Client: What surface does the binder cover on this target, a DUF3876 domain-containing protein from Paraburkholderia?

Target sequence: MAVCAIATAVALSGCGQRDGEQFLGKWENAKRKETVEITKNGDSFLVADTHPNFAFGGLQTDKIPATYQSGVLQVATGFGTMNIGYDKAHDLLLMPTMGGTAELTRVK

Starting 63-residue minibinder: SEEAKQIEEIRKLAAELLAGNPEAQEKHAKAVKDLAKQTKDPAVKLFLWNAYQLYEDIEEKRQ

Here is the predicted structure of the unmutated complex.
Amino acid sequence: MAVCAIATAVALSGCGQRDGEQFLGKWENAKRKETVEITKNGDSFLVADTHPNFAFGGLQTDKIPATYQSGVLQVATGFGTMNIGYDKAHDLLLMPTMGGTAELTRVK
Amino acid sequence: SEEAKQIEEIRKLAAELLAGNPEAQEKHAKAVKDLAKQTKDPAVKLFLWNAYQLYEDIEEKRQ
């Protein structure tokens, strides 16, 4: 019983730290002129992607709900799933693109 | 849906661009802009931004 309690205490010290909190905050890629803000909305997340409006000029913000699962934020769409990743070693947001992945750095 | 067909066409044209077929560039850019002007779905809008970035990346490499 004491051994199980000690192991449980170690596991509990990690509880809640991996509920997608690594994604929270503001992120940017200056080359793409793109800023992504991720906030918690109840049991889900809101991804707010601000970037140039390539059709009409100015800036455009797209707000998309996402759910955390197994290290990624998943955006379910009518045309598939987009998985937003996190690089823990470099503290980078990994946005899927058509040609690969865009890396965004955290804004302090 | 109509948007799903447009998205699939955009992915097909992007694959041609990535394979080095320059003839797909104008068609891809037009398809992306056309859908961007009509869609109201924020997820589609984000997809189109990422599709547009492929065009910008290709243009940048030419310089």
């Amino acid at each position: 019983m004491a051994v199980c309690a000690i192991a449980t205490a170690v596991a509990l010290s990690g509880c809640g730290q991996r509920d997608g909190e690594q994604f929270l905050g503001k992120w940017e890629n200056a080359k793409r002129k793109e800023t992504v803000e991720i906030t918690k909305n109840g049991d889900s997340f809101l991804v707010a992607d601000t970037h140039p409006n390539f059709a009409f000029g100015g800036l455009q913000t797209d707000k998309i709900p996402a759910t955390y699962q197994s290290g990624v934020l998943q955006v379910a769409t009518g045309f598939g799933t987009m998985n937003i990743g996190y690089d823990k070693a470099h503290d980078l947001l990994l946005m899927p693109t058509m040609g690969g992945t865009a890396e965004l750095t955290r804004v302090k | 849906s109509e948007e799903a067909k447009q998205i699939e066409e955009i992915r097909k044209l992007a694959a041609e661009l990535l394979a080095g077929n320059p003839e797909a560039q104008e068609k891809h850019a037009k398809a992306v802009k056309d859908l961007a002007k009509q869609t109201k779905d924020p997820a589609v809008k984000l997809f189109l931004w990422n599709a547009y970035q492929l065009y910008e990346d290709i243009e940048e490499k030419r310089q």

Consultant: It covers several strands and loops, including the target's hydrophobic Phe54, Phe79 and Met98, with charged Lys31 and Arg32 on an adjoining helix. The binder's third helix makes most of the contacts. All structures and effects here are computed, not measured by experiment.

Client: For the first step, is p.Ile7Tyr/p.Gln53Glu likely to strengthen binding?

Consultant: No, it is predicted to weaken it. In the binder's first helix, Tyr7 rests on target Phe79 as isoleucine does, and in the third, Glu53 turns a contact with target Arg32 into a salt bridge. However, binder Ile10 leaves target Met98, and binder Arg11 loses its hydrogen bond to the Phe79 backbone. The bulkier tyrosine may disturb its helix, though the mutations are not separated. The starting sequence remains the working design.

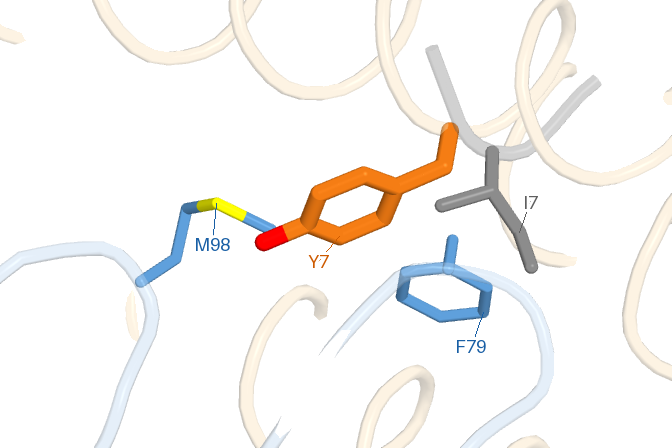
The p.Ile7Tyr site near Phe79 and Met98, with the old side chain gray, the new one orange and target residues blue. These views use one predicted model apiece and draw its polar contacts as dashes; the text counts only contacts that most of the models share.

Client: Is binding worse or better with p.Phe47His?

Consultant: Worse, as modelled. This third-helix position touches target Phe79 and Met98 with either ring, but binder Ile10 and Ala43 lose their respective contacts with Met98 and Phe79. Histidine is smaller and more polar, so it probably suits this greasy patch less well.

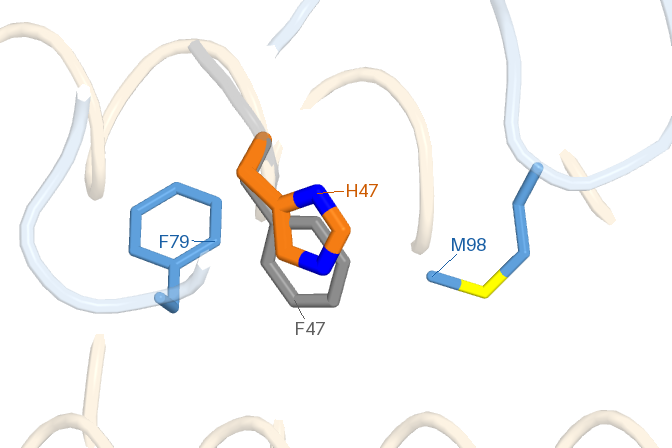
The p.Phe47His site with target Phe79 and Met98.

Client: Describe how p.Leu18Lys/p.Lys33Arg compares with the working design.

Consultant: It is predicted to bind more tightly, and becomes the working design. Leu18, in the first helix, only grazes target Met98 and Gly99, whereas lysine donates a hydrogen bond to the Met98 backbone. Position 33, in the second helix, just brushes target Phe54 either way. The new bond is a plausible cause, but this step alone cannot assign credit.

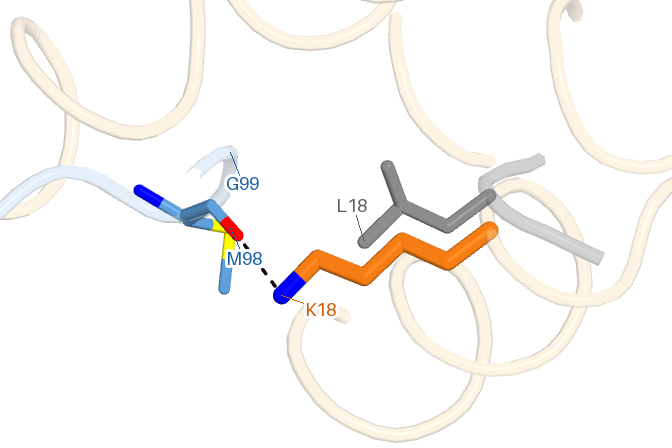
The p.Leu18Lys site with target Met98 and Gly99.

Client: Does p.Gln53Lys hurt binding?

Consultant: Yes, it is expected to. Where glutamine hardly reaches target Arg32, lysine lies against Arg32 and Thr97, forms a salt bridge with target Glu34 and hydrogen-bonds to the Pro96 backbone. Meanwhile, binder Asn50 loses its hydrogen bond to Arg32. Crowding a positive charge beside arginine may cost something, but the contacts do not fully explain the result.

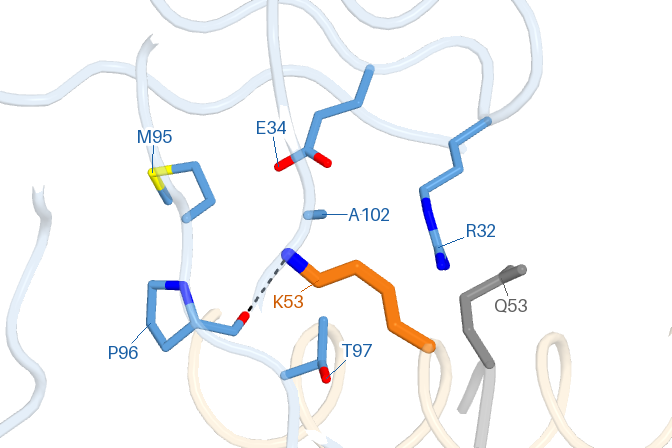
The p.Gln53Lys site with target Arg32, Glu34, Pro96 and Thr97.

Client: Is p.Ala31Leu/p.Arg33Lys predicted to bind more strongly?

Consultant: No, it appears to bind more weakly. Both positions are in the binder's second helix. Neither alanine nor leucine at 31 keeps a contact with the target, and Lys33 skims target Phe54 and Ala55, where arginine skims Phe54 alone. These contacts offer no clear explanation.

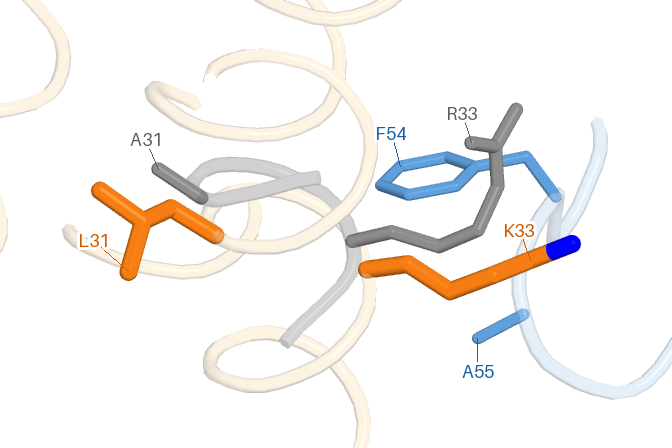
The p.Ala31Leu/p.Arg33Lys sites with target Phe54 and Ala55.

Client: Good or bad for binding: p.Pro42Asp/p.Trp49Gln?

Consultant: Very bad, by prediction. In the third helix, Trp49 spreads across target Arg32, Glu34, His51 and Pro52 and hydrogen-bonds to Glu34. Glutamine holds only His51, albeit with a hydrogen bond. Asp42 gains a bond to the target's Lys63 backbone, but puts a negative charge beside target Asp62, where proline sits uncharged. Lost packing and repulsion could both contribute.

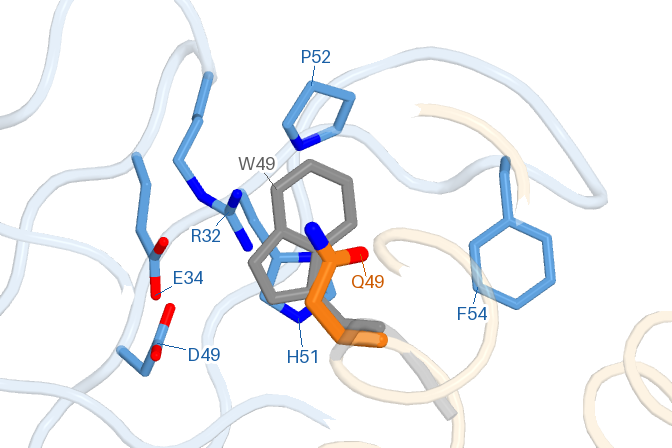
The p.Trp49Gln site with target Arg32, Glu34, His51 and Pro52.

Client: Is p.Asp57Glu likely to strengthen binding?

Consultant: Yes, that is the prediction, and the working design takes it up. Asp57, late in the third helix, has no lasting target contact. Glutamate forms a salt bridge with target Arg32, hydrogen-bonds to Thr97 and the Gly99 backbone, and nestles against both of those loop residues. The charge is unchanged, so the extra methylene probably supplies the necessary reach.

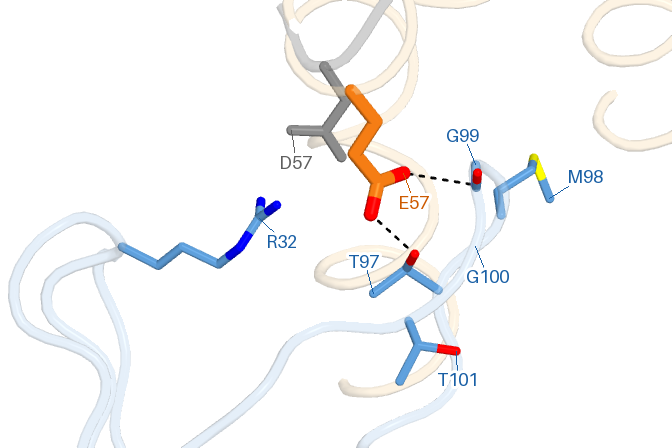
The p.Asp57Glu site with target Arg32, Thr97 and Gly99.

Client: Is binding worse or better with p.Glu56Met next door?

Consultant: It is computed to be worse. Methionine leans on target Arg32, while glutamate has no stable partner. Despite some gains elsewhere, binder Glu57 stops packing on target Thr97, and binder Lys61 loses its bond to the Gly99 backbone. Removing a negative charge near the target's Lys31 and Arg32 may also matter.

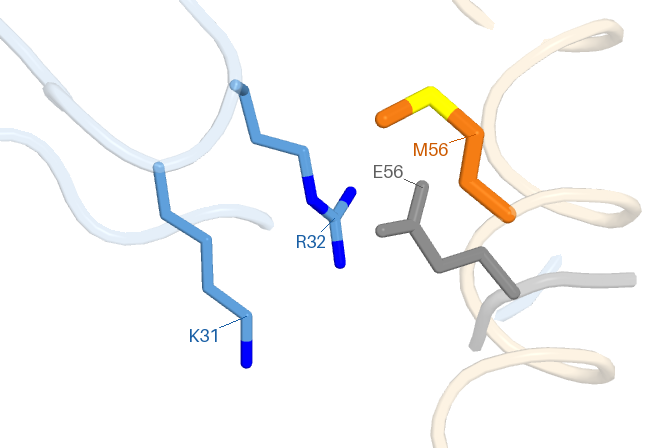
The p.Glu56Met site with target Lys31 and Arg32.

Client: How does p.Arg11Leu/p.Phe47His compare with the working design?

Consultant: It is predicted to bind far more weakly. Leu11 touches target Phe79 but cannot replace arginine's hydrogen bond to its backbone. His47 keeps Phe79 yet lets go of target Met98, as do binder Ile10 and Lys18. His47 is already unfavorable alone, and losing Arg11 may add to the cost.

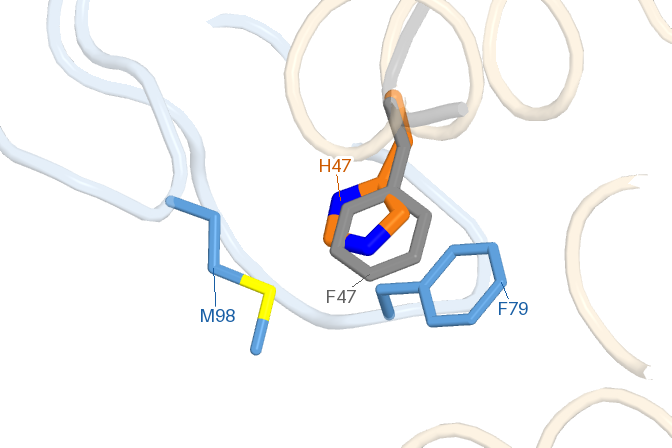
The p.Phe47His site in the double variant, with target Phe79 and Met98.

Client: Does p.Trp49Phe hurt binding?

Consultant: Yes, severely, in the model. Phenylalanine still meets target Arg32, Glu34, His51 and Pro52, but lacks the indole NH that bonds to Glu34. Binder Asn50 and Glu57 also lose hydrogen bonds to target Met98 and Thr97, respectively. An aromatic ring alone seems insufficient, and tryptophan's size and hydrogen-bond donor probably both count.

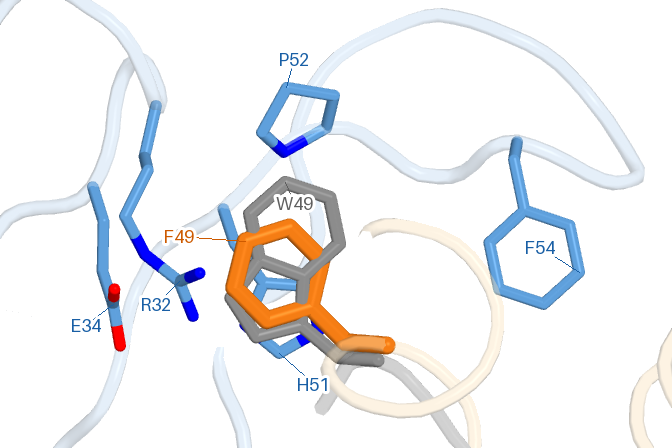
The p.Trp49Phe site with target Arg32, Glu34, His51 and Pro52.

Client: Is p.Lys45Tyr/p.Phe47Leu predicted to bind more strongly?

Consultant: No, it appears to bind much more weakly. In the third helix, Lys45 only brushes target Gln60 and Asp62, while tyrosine settles against Phe54 and Gln60. Leu47 retains phenylalanine's partners, target Phe79 and Met98, with less surface to offer. Binder Leu46 loses target Met82, and binder Trp49 its bond to target Glu34. Either mutation could be unsettling the helix.

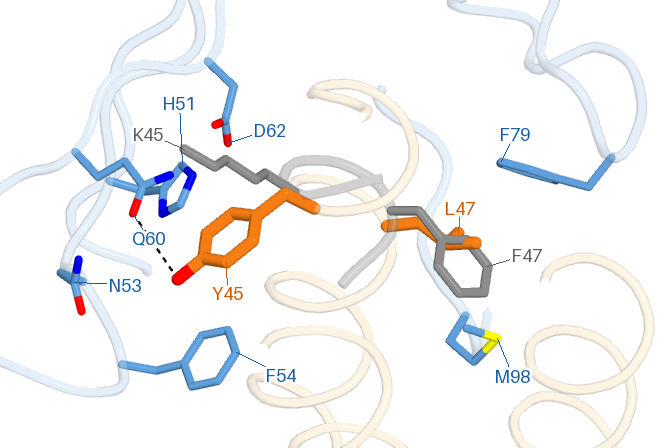
The p.Lys45Tyr/p.Phe47Leu sites with target Phe54, Gln60, Asp62, Phe79 and Met98.

Client: Good or bad for binding: p.Leu54Gln?

Consultant: Bad, the prediction says. This third-helix position touches target Met98 before and after, but binder Ile10 and Ala14 lose Met98, and binder Lys18 no longer bonds to its backbone. A polar amide probably disrupts the hydrophobic cradle that the binder forms around this methionine.

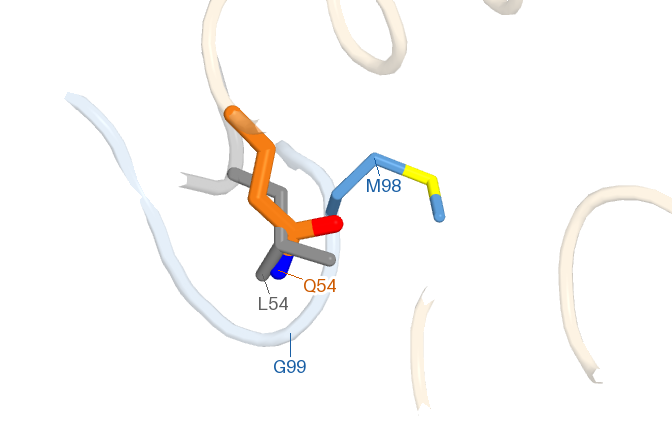
The p.Leu54Gln site with target Met98 and Gly99.

Client: Is p.Arg33Lys on its own likely to strengthen binding?

Consultant: No, it is predicted to be about neutral, so Arg33 stays. Lysine rests on target Ala55 instead of grazing Phe54, and binder Glu57 adds a bond to the target's Gly100 backbone. Either basic residue seems acceptable here. That points to Lys18 for the earlier gain and Leu31 for the earlier loss, although those steps lack Glu57.

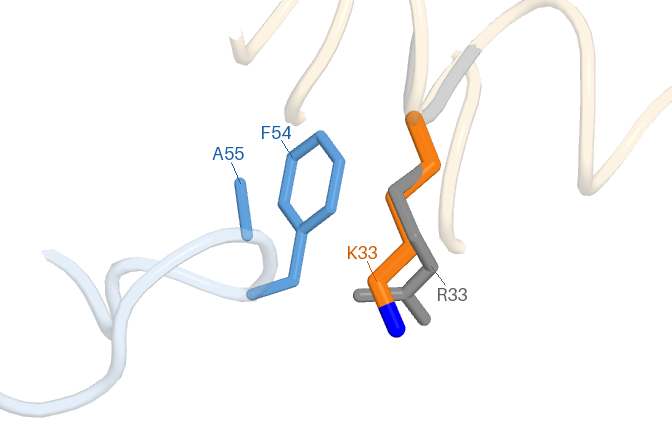
The p.Arg33Lys site with target Phe54 and Ala55.

Client: Is binding worse or better with p.Leu46Phe/p.Glu57Gln?

Consultant: Far worse, as computed. Leu46, in the third helix, sits against target Asp49, Ile64 and Met82. Phenylalanine gives up Asp49 and extends to Ile84, Met95 and Pro96. Neutral Gln57 keeps the hydrogen bonds to target Thr97 and Gly99 but loses the salt bridge with Arg32. The missing charge, a crowded ring or both may be responsible.

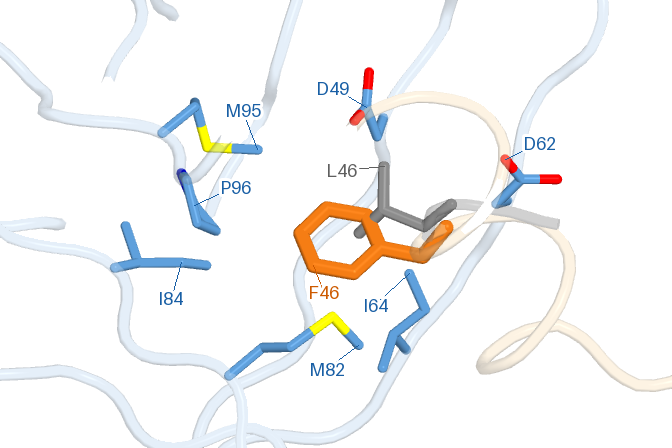
The p.Leu46Phe site with target Asp49, Ile64, Met82, Ile84, Met95 and Pro96.

Client: Describe how p.Phe47Asn/p.Asn50Asp compares with the working design.

Consultant: It is predicted to bind far more weakly, and no reliable bound arrangement emerges, so its contacts are unknown. In the working design, Phe47 covers target Phe79 and Met98, while Asn50 lies on target Pro96 and Thr97 and hydrogen-bonds to the Pro96 backbone. Asparagine at 47 would remove hydrophobic surface, and aspartate at 50 could not donate that bond.

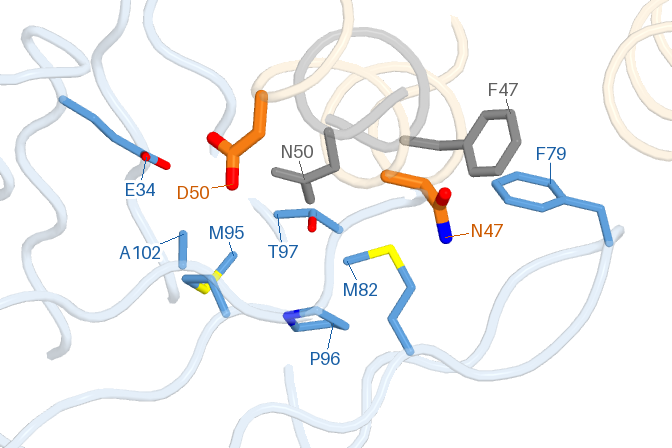
The p.Phe47Asn/p.Asn50Asp variant laid onto the earlier design's pose, with target Phe79, Pro96 and Thr97.

Client: Does p.Gln25Ser hurt binding?

Consultant: Yes, it is predicted to, although neither residue at this second-helix position has a sustained target contact. Elsewhere, binder Ile10 leaves target Met98, binder Lys37 leaves target Phe56, and binder Trp49 trades its bond with target Glu34 for one with the Pro52 backbone. Serine favors helices less than glutamine does, so an indirect effect is possible.

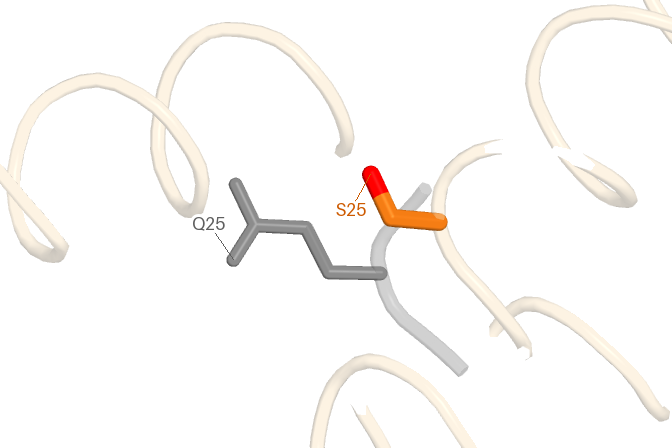
The p.Gln25Ser site, with no target residue close enough to be drawn.

Client: Is p.His28Tyr/p.Trp49Gln predicted to bind more strongly?

Consultant: No, it appears to bind far more weakly. His28, in the second helix, rests against target Met98, which tyrosine scarcely reaches. Gln49 again holds only target His51, and binder Ile10 and Ala14 lose Met98. Tyrosine's share is unknown, but every variant lacking Trp49 fares poorly.

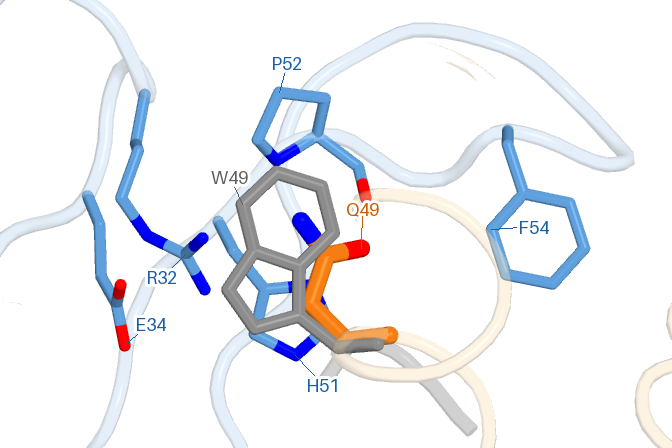
The p.Trp49Gln site in this double variant, with target Arg32, Glu34, His51 and Pro52.

Client: Which design is best overall?

Consultant: The working design, carrying p.Leu18Lys/p.Lys33Arg/p.Asp57Glu. It is predicted to bind far better than the start, and its interface is modelled with confidence.

Final sequence: SEEAKQIEEIRKLAAELKAGNPEAQEKHAKAVRDLAKQTKDPAVKLFLWNAYQLYEEIEEKRQ

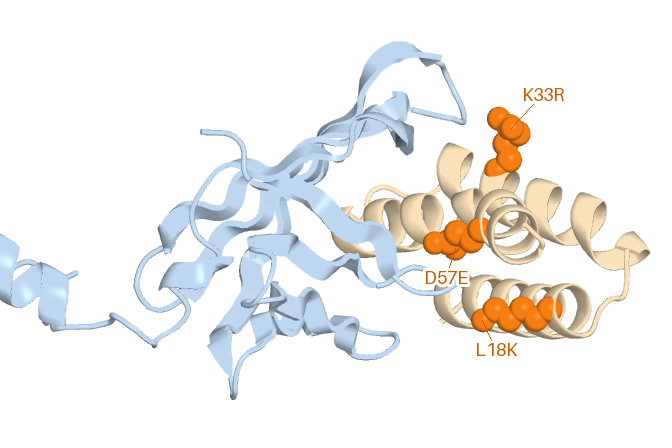
The final complex, with the target pale blue, the binder pale orange and the side chains that differ from the start as orange spheres.

Client: What does this target want from a binder?

Consultant: The predictions favor a hydrophobic enclosure for target Phe79 and Met98, built around binder Phe47 and Leu54 with Ile7, Ile10 and Ala14 alongside. They favor tryptophan at binder position 49, offering both a broad ring and a donor for target Glu34. Binder Leu46 against target Ile64 and Met82, and binder Val32, Ala36 and Tyr52 against target Phe54, round out the modelled packing, though none is tested alone.

Around that core, the favored designs have polar side chains that reach their partners. Binder Glu57 has the length and charge for target Arg32, while binder Arg11, Lys18 and Asn50 donate hydrogen bonds to the target backbone at Phe79, Met98 and Pro96, respectively. Binder position 33 accepts lysine or arginine.

The predictions argue against polar residues at binder positions 47 and 54, smaller ones at 49, lysine at 53 and methionine at 56. They also caution against judging a mutation only by the contacts it adds, since a local gain often comes with losses elsewhere, especially around target Met98.